# A nanobody against a LytTR domain: strand edges, side chains and charge

A protein surface that mixes exposed backbone, hydrocarbon and charge poses several chemical problems at once. Polar groups that lose their water need new partners, while nonpolar groups need a close fit. The surface here belonged to a LytTR family DNA-binding domain-containing protein from Spirosomataceae, and the binder was a nanobody. Nothing was assayed: all structures and effects on binding were predicted by a model.

Target sequence: MKITNNDPEESSLCRSISVHCVNSTISLSPPDITCMEGEGNYTYIYTYSGKKYLVPKTIKNLHTHLNNDDDFIRVHKSYLINTNHIVDYTDVDRTIKMAGGKEVYISRRKSKEINRKLSNVL

Starting nanobody: QVQLVETGGGLVQAGGSLRLSCAASGNTSGLRNMGWYRQAPGKQRELVAAITFRGSTFYADSVQGRFTISRDNAKNAVYLQMNSLTPEDTAVYFCNAIVFIRGGSRYAYEYWGQGTQVTVSS

Here is the predicted structure of the unmutated complex.
């Protein structure tokens, strides 16, 4: 997988990253990405439209390529979310509903951390 | 609570234009993404366009190039300029907003307006 960030000196919004899928390379804008789900040595990248892409990179590697973008938060060993695309979230259910339809699970311990981070973006 | 009020719907001939407006009021300090959905009789509500609080935009394939979403964060408002309308665009159009609100056990809330009718005659 090949990921490029083309904004070292400007806002990270609207920058494209290139990802190598099986037999293809696609360009994804970080605002289009709603969340990522780990599966072994692979990661599903979910987008606003509901499309998903399977890439042969870990969430850690992909998050590193996005680390200029404070909007992405690791909420579980298996999930990275874009906080701009949270649709519904309550502590009681320990689930976060993302734009595009994907639901992600978080631990009870992570709820306090996530609530604190969301409060900082208000 | 947040209230969303749509205006600008109506009857228009095919090829015509309309501009929808939606204003959010109430506890809007955590206002995030806003958007427009539509629902034709007997069909499921579908995304038309969305815009993030930072200005990134998303469009359904069926309206790409004809519709433009924009927002005015000072007025807590979102707009949908609809050009080159066809009878297939006939639907009730609903404003949608995601709001982050501190307090209690819920941190992200989805709000909907009551909708405004758009009718495109041939």
């Amino acid at each position: 997988m090949k990921i490029t960030n083309n904004d070292p000196e400007e806002s990270s919004l609207c920058r494209s990253i290139s990802v190598h899928c099986v037999n293809s390379t696609i360009s994804l804008s970080p605002p289009d990405i709603t969340c990522m789900e780990g599966e072994g040595n692979y990661t599903y990248i979910y987008t606003y439209s509901g499309k998903k892409y399977l890439v042969p990179k870990t969430i850690k590697n992909l998050h590193t390529h996005l680390n200029n973008d404070d909007d992405f938060i690791r909420v579980h060993k298996s999930y990275l979310i874009n906080t701009n695309h949270i649709v519904d979230y309550t502590d009681v259910d320990r689930t976060i509903k993302m734009a595009g339809g994907k639901e992600v699970y978080i631990s009870r311990r992570k709820s306090k951390e996530i609530n604190r981070k969301l409060s900082n973006v208000l | 609570q947040v209230q969303l009020v749509e205006t600008g719907g109506g009857l228009v001939q095919a090829g015509g234009s309309l501009r929808l407006s939606c204003a959010a009021s109430g506890n809007t300090s955590g206002l995030r993404n806003m958007g427009w959905y539509r629902q034709a009789p007997g069909k499921q509500r579908e995304l038309v366009a969305a815009i993030t609080f930072r200005g990134s935009t998303f469009y359904a394939d069926s309206v790409q190039g004809r519709f433009t979403i924009s927002r005015d964060n000072a007025k807590n408002a979102v707009y949908l300029q609809m050009n080159s309308l066809t009878p297939e665009d006939t639907a009730v159009y609903f404003c949608n907003a995601i709001v982050f609100i501190r307090g209690g056990s819920r941190y992200a809330y989805e709000y909907w307006g009551q909708g405004t009718q758009v009718t495109v005659s041939s």

Residues are numbered sequentially along each chain, without an antibody numbering scheme. In the starting model, the nanobody's CDR3 loop formed backbone hydrogen bonds with a target strand and the start of the following helix, at Tyr89 and Asp91. CDR1 bonded to target Asn84 and His85, while CDR2 and the framework covered target Tyr48. Every substitution was in the nanobody, and each variant was compared with its parent, the best design up to that point.

## F58M and Y107Q

The predicted effect was strongly negative. In CDR2, Phe58 had rested against target Pro31, Asp32, Tyr48 and His85. In CDR3, Tyr107 had paired with the backbone of target Tyr89 and touched Asn115 and Leu118. Replacing both rings with flexible chains may have cost too much packing, but the variant had no reliable pose to examine.

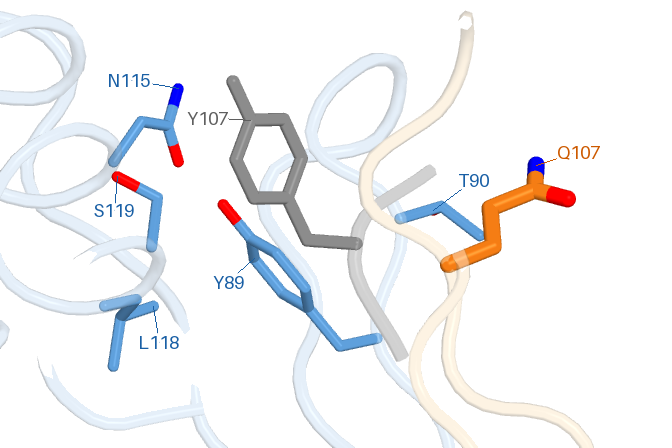
Y107Q near target Tyr89, Asn115 and Leu118, with the old side chain gray, the new one orange and target residues blue. Here and below, any dashes link polar atoms that lie close in one sampled model; the text counts only contacts that most of the models share.

## F53H, F58V and Y107W

This variant came out ahead in the prediction and became the parent. Trp107 kept the backbone bond to target Tyr89, while its broader ring met Ser119 and Leu122 in place of Asn115 and Leu118. The smaller Val58 retained target Pro31 and Tyr48 but released Asp32 and His85. His53, at a previously unengaged CDR2 position, grazed target Asn84.

Elsewhere, nanobody Asn33 gained a hydrogen bond to target Tyr48, Leu47 reached target Ser49, and Asp61 formed a salt bridge with target Lys51, although Phe100 left target Ile86. The gain may have reflected a better overall fit and could not be assigned to one substitution.

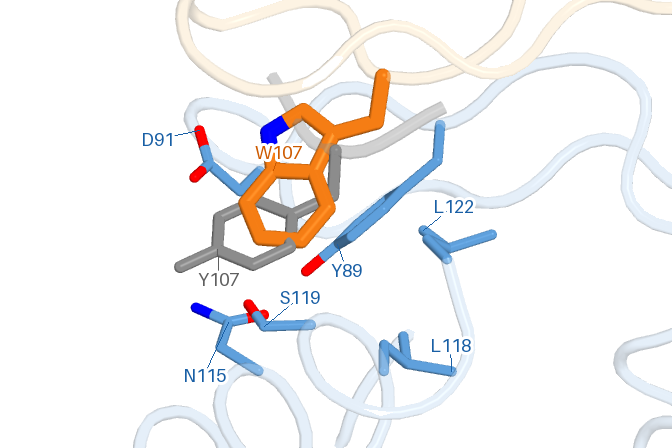
Y107W beside target Tyr89, Ser119 and Leu122.

## S29E, R106N and A108S

Predicted binding was much weaker, and the placement became uncertain. Ser29 in CDR1 had made no lasting contact. In CDR3, neutral Asn106 could not replace the salt bridge from Arg106 to target Asp88, and Ser108 put a hydroxyl where alanine had fitted against target Val87 and Asp88. Either change could have contributed.

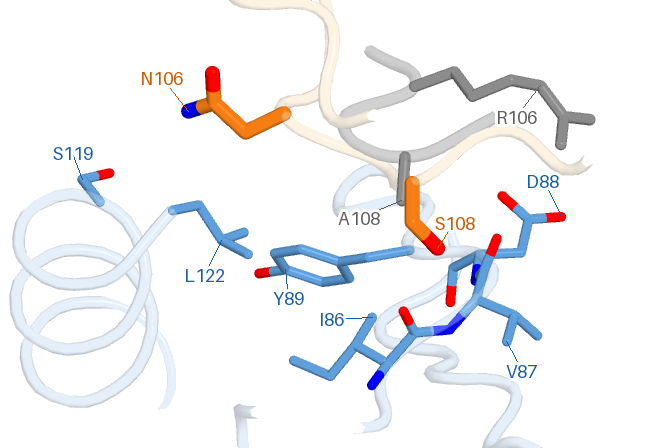
A108S and R106N laid onto the parent's pose, near target Val87, Asp88 and Tyr89.

## S105A and A108R

The pair was predicted to impair binding severely, leaving no dependable pose. Ser105 in CDR3 had bonded to target Asp91 through its backbone, which alanine could in principle still do. Arg108 was the more drastic change: despite the acidic target Asp88 nearby, its long chain may not have fitted.

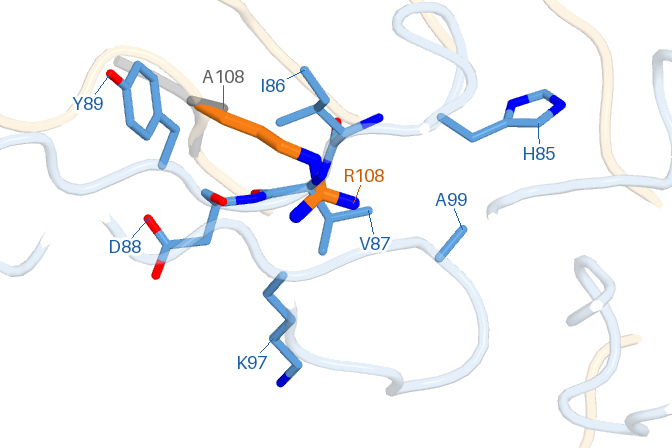
A108R laid onto the parent's pose, beside target Val87 and Asp88.

## N33W and W107F

These substitutions fell far behind in the prediction, with no trustworthy arrangement of the complex. The amide of Asn33 in CDR1 had bonded to target Tyr48, His85 and the backbone of Asn84, a network that bulky tryptophan was unlikely to reproduce. Phe107 also offered the target helix less ring surface.

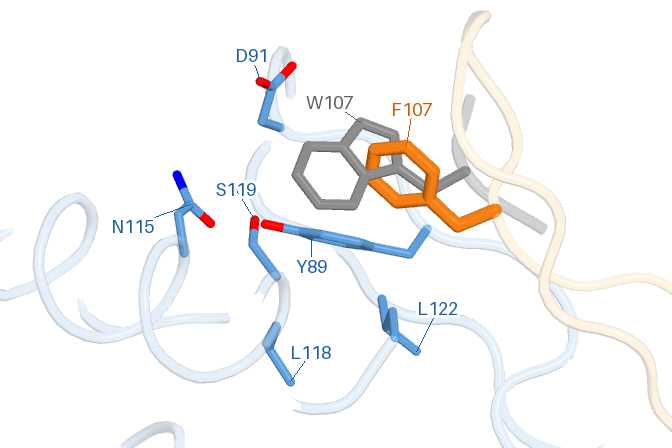
W107F near target Tyr89, Ser119 and Leu122.

## T28I and W107Y

Here the predicted effect was large and negative. Position 28 in CDR1 made no steady contact as either residue. Tyr107 kept the backbone bond to target Tyr89 and bonded to Asp91, but gave up Ser119 and Leu122. Nanobody Asn33 also lost its bond to target Tyr48. This suggested that tryptophan covered the helix better, though T28I was not excluded as a cause.

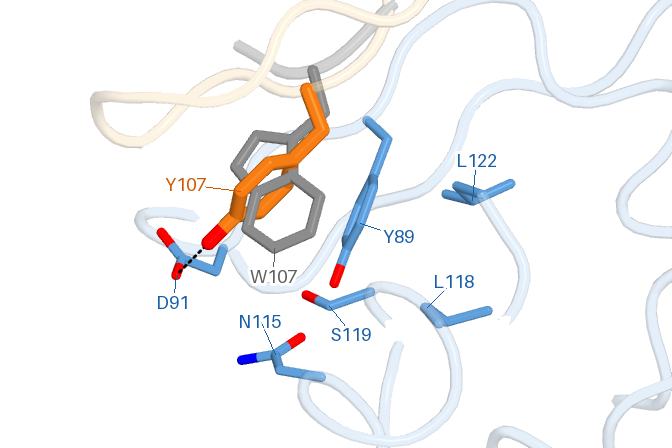
W107Y among target Tyr89, Asp91, Ser119 and Leu122.

## N33W, A108I and Y109I

Predicted binding weakened greatly, and the model settled on no clear pose. Trp33 again removed the hydrogen-bonding amide. Branched Ile108 may have crowded target Val87 and Asp88, while Ile109 replaced a CDR3 ring that had only brushed Val87.

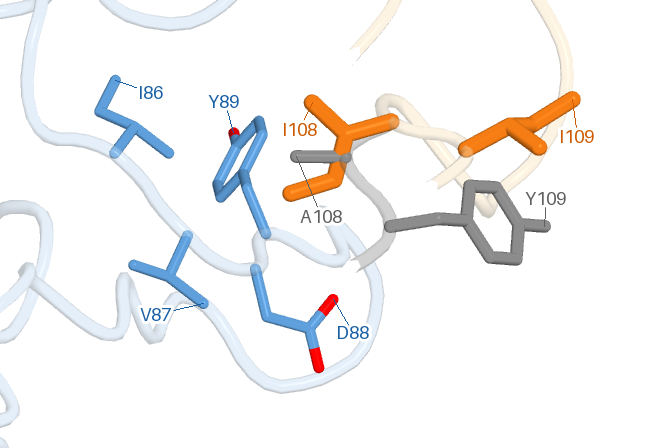
A108I and Y109I near target Val87 and Asp88.

## R32T and A108D

The variant finished well behind its parent in the prediction, and its pose shifted. Arg32 in CDR1 had lightly touched target Asn84 and Val121, but neither Thr32 nor Asp108 held a contact. The backbone bonds to target Tyr89 and Asp91 disappeared, as did the bond from nanobody Asn33 to target Tyr48. New packing by Phe100 on target Ile86 and Tyr109 on target Val87 did not compensate. A carboxylate beside target Asp88 plausibly helped push the loop away.

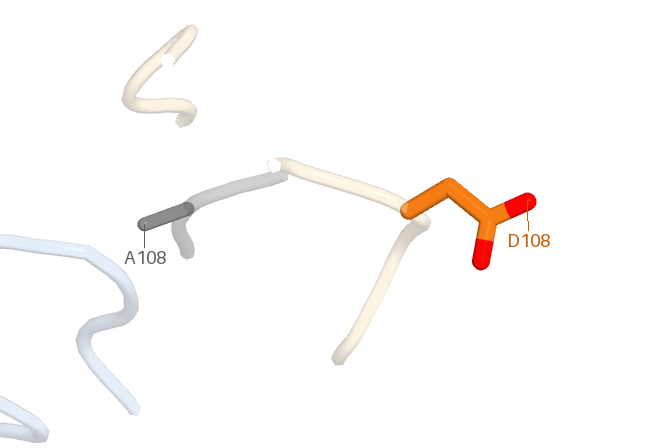
A108D with the parent laid onto the new pose, where no target residue is close enough to be drawn.

## S56H and F100L

A large loss of binding was predicted. Yet His56 in CDR2 still met target Pro31, and Leu100 in CDR3 still met target Leu122, so the local contacts explained little. The losses lay elsewhere: nanobody Asn33, Leu47 and Val58 parted from target Tyr48, Ser49 and Pro31, respectively.

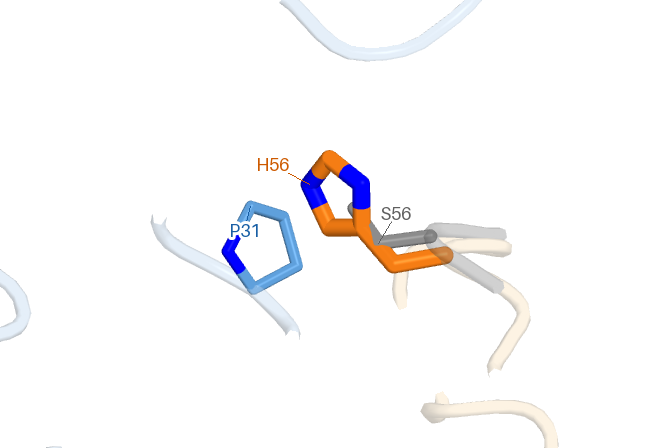
S56H beside target Pro31.

## R32M, I98R and F100Y

Together these were predicted to impair binding greatly, and no convincing pose emerged. Met32 removed a peripheral charge. In CDR3, Ile98 and Phe100 had made hydrophobic contacts with target Val87 and Leu122, which a charged group and an added hydroxyl probably suited less well.

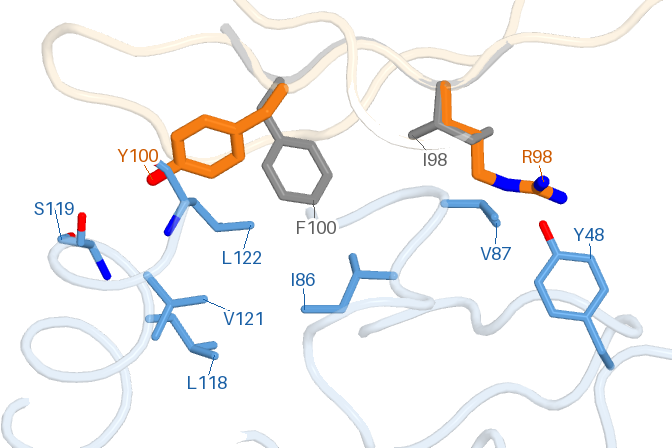
F100Y and I98R laid onto the parent's pose, near target Ile86, Val87 and Leu122.

## N33P, S56D and Y109R

The prediction was again strongly negative, with the placement unresolved. Proline lacked the amide with which Asn33 had bonded to the target, and it would also constrain the backbone. Asp56 and Arg109 brought charges to positions that had adjoined nonpolar target Pro31 and Val87.

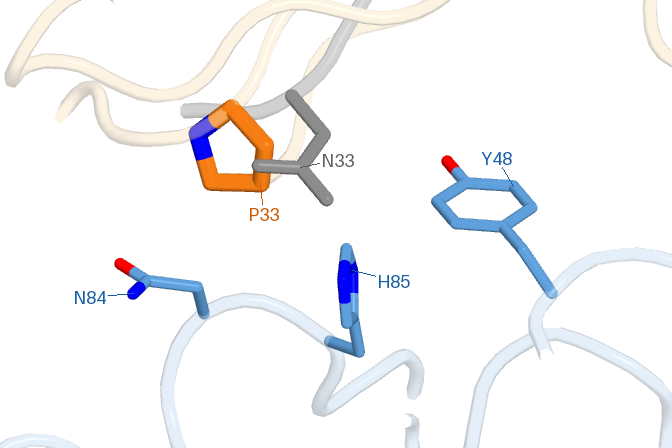
N33P near target Tyr48, Asn84 and His85.

## V58F and A108K

Binding was predicted to be far weaker, and the pose was in doubt. Phe58 had been accommodated beside target Pro31 and Tyr48 in the starting design. That made Lys108, a long charged chain replacing a methyl against the target strand, the likelier but unproven cause.

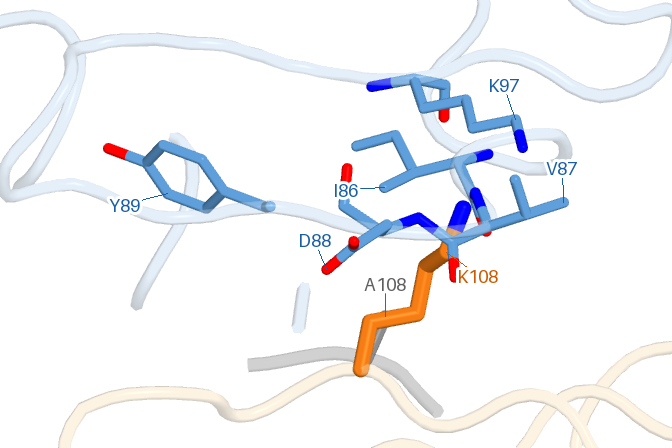
A108K laid onto the parent's pose, beside target Val87 and Asp88.

## A50K and V58A

This CDR2 pair came out far behind in the prediction and lacked a credible pose. Ala50 and Val58 had both lain against target Tyr48. Lysine may have crowded that ring, while Ala58 offered less surface to it and to target Pro31.

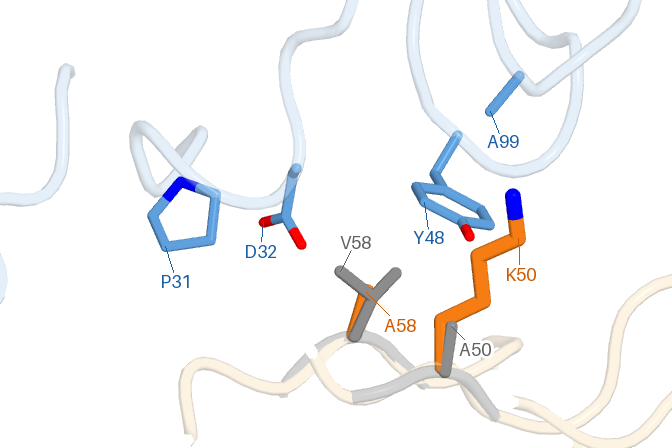
V58A and A50K laid onto the parent's pose, near target Pro31 and Tyr48.

## R54K and G103S

Predicted binding was stronger, and this variant became the parent. Lys54 in CDR2 preserved the positive charge and arginine's salt bridge to target Asp71. Like the glycine before it, Ser103 in CDR3 made no steady contact. Nanobody Phe100 regained target Ile86, and Trp107 added a hydrogen bond to target Asp91. Serine may have restricted the loop favorably, but the two substitutions were not tested separately.

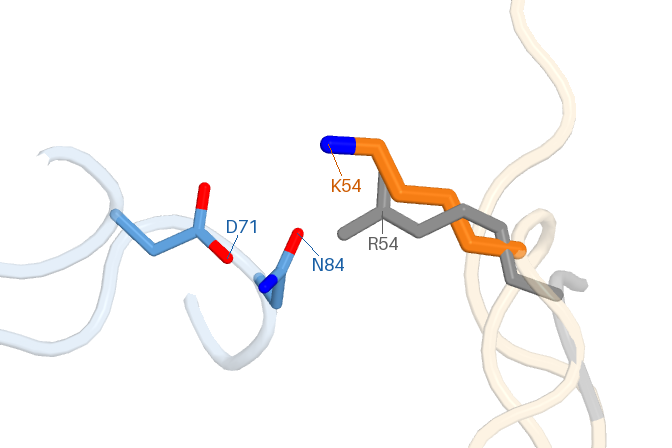
R54K near target Asp71 and Asn84.

## S56G, T57L and E110Q

The predicted effect was negative. In CDR2, Ser56 had packed against target Pro31, whereas Gly56 only skimmed Pro31 and Leu13. Leu57 kept threonine's faint contact with Pro31 and brushed target Cys14. In CDR3, Gln110 remained as marginal at target Val87 as glutamate had been. Nanobody Asn33 lost its bond to target Tyr48 and Leu47 left target Ser49, suggesting that this side had loosened.

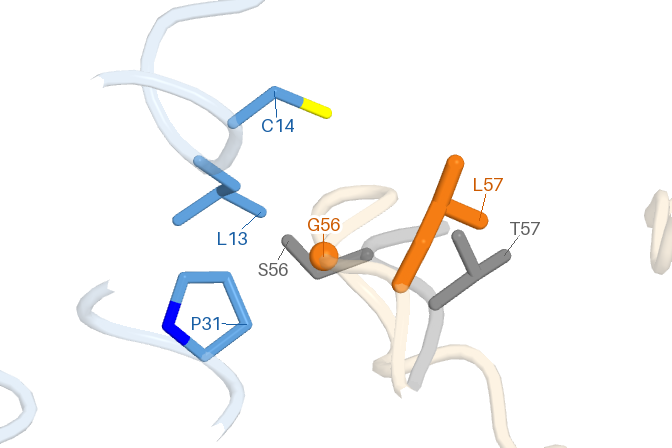
S56G and T57L near target Leu13, Cys14 and Pro31.

## S56G, T57L and S105G

This combination was predicted to impair binding sharply. Gly56 and Leu57 made only glancing contacts around target Pro31, and the same links to target Tyr48 and Ser49 vanished. Gly105 kept the backbone bond to target Asp91 but lost serine's contact with Val92, and nanobody Phe100 left target Ile86. Although Arg106 reached target Thr90 and Trp107 bonded to target Asn115, added flexibility may have outweighed these gains.

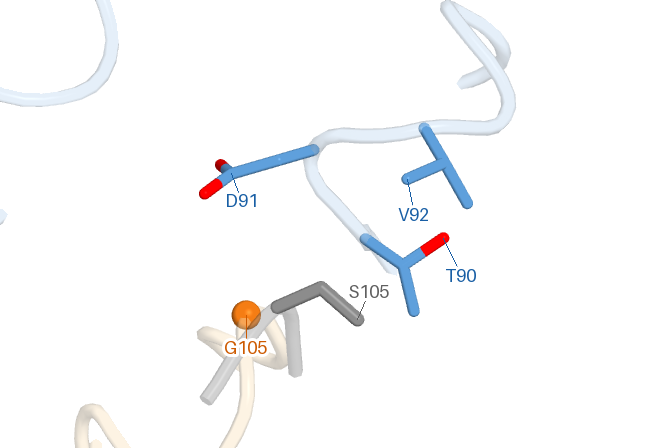
S105G beside target Thr90, Asp91 and Val92.

## S105H, R106W and Y109G

The variant trailed far behind in the prediction. His105 still touched target Val92 and bonded to Asp91, but no longer backbone to backbone. Trp106 exchanged the salt bridge to target Asp88 for packing against Tyr89 and Ser119, while Trp107 lost target Asp91 and Asn115. Gly109 still grazed target Val87, which Glu110 now packed against. The new bulk seemed to have rearranged CDR3 at the expense of its polar contacts.

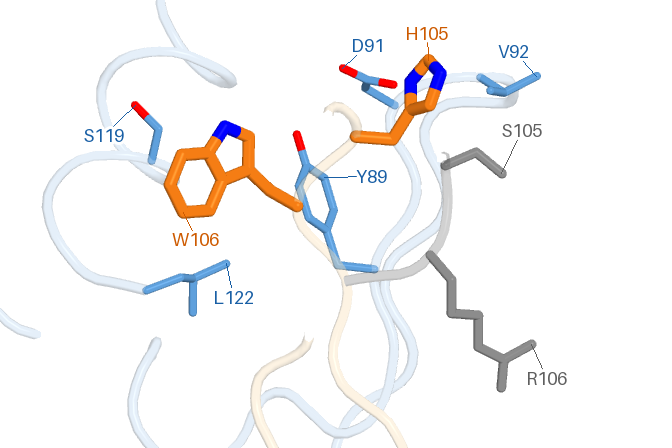
R106W and S105H with the parent laid onto the new pose, near target Tyr89, Asp91 and Ser119.

## What the target asks of a binder

The best design was the R54K and G103S variant, which also carried F53H, F58V and Y107W. It came out far ahead of the starting nanobody in the prediction, with an interface modelled at moderate confidence.

Final nanobody: QVQLVETGGGLVQAGGSLRLSCAASGNTSGLRNMGWYRQAPGKQRELVAAITHKGSTVYADSVQGRFTISRDNAKNAVYLQMNSLTPEDTAVYFCNAIVFIRSGSRWAYEYWGQGTQVTVSS

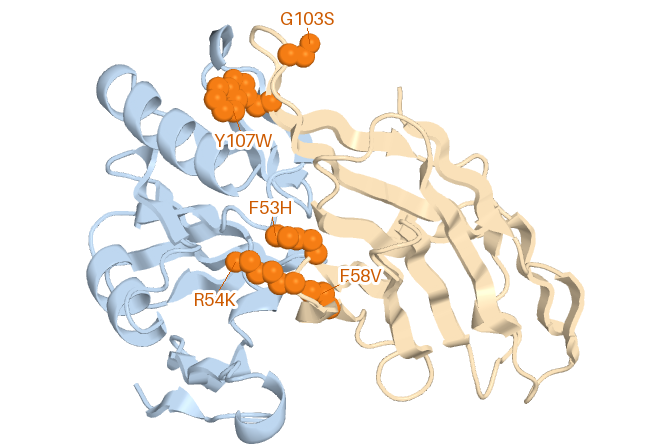
The whole final complex, with the target pale blue, the nanobody pale orange and side chains that differ from the start as orange spheres.

Because substitutions always came in groups, preferences at single positions remained inferences. The predictions favored a CDR3 paired with the backbone of target Tyr89 and Asp91, with serine at nanobody position 105 and a broad tryptophan at 107 against the target helix. They also favored Arg106 opposite target Asp88, a small nonpolar Ala108 against the strand, and hydrophobic Ile98 and Phe100 on target Ile86, Val87 and Leu122.

Beyond CDR3, the favored binder kept the amide of Asn33 for target Tyr48, Asn84 and His85. Its Leu47, Ala50, Ser56 and Val58 covered target Tyr48 and Pro31, while Lys54 and Asp61 complemented target Asp71 and Lys51. The predictions argued against bulk, polarity or charge at positions 50 and 108, replacing Asn33, removing the charge at 106, and trading established backbone pairing for new side-chain contacts.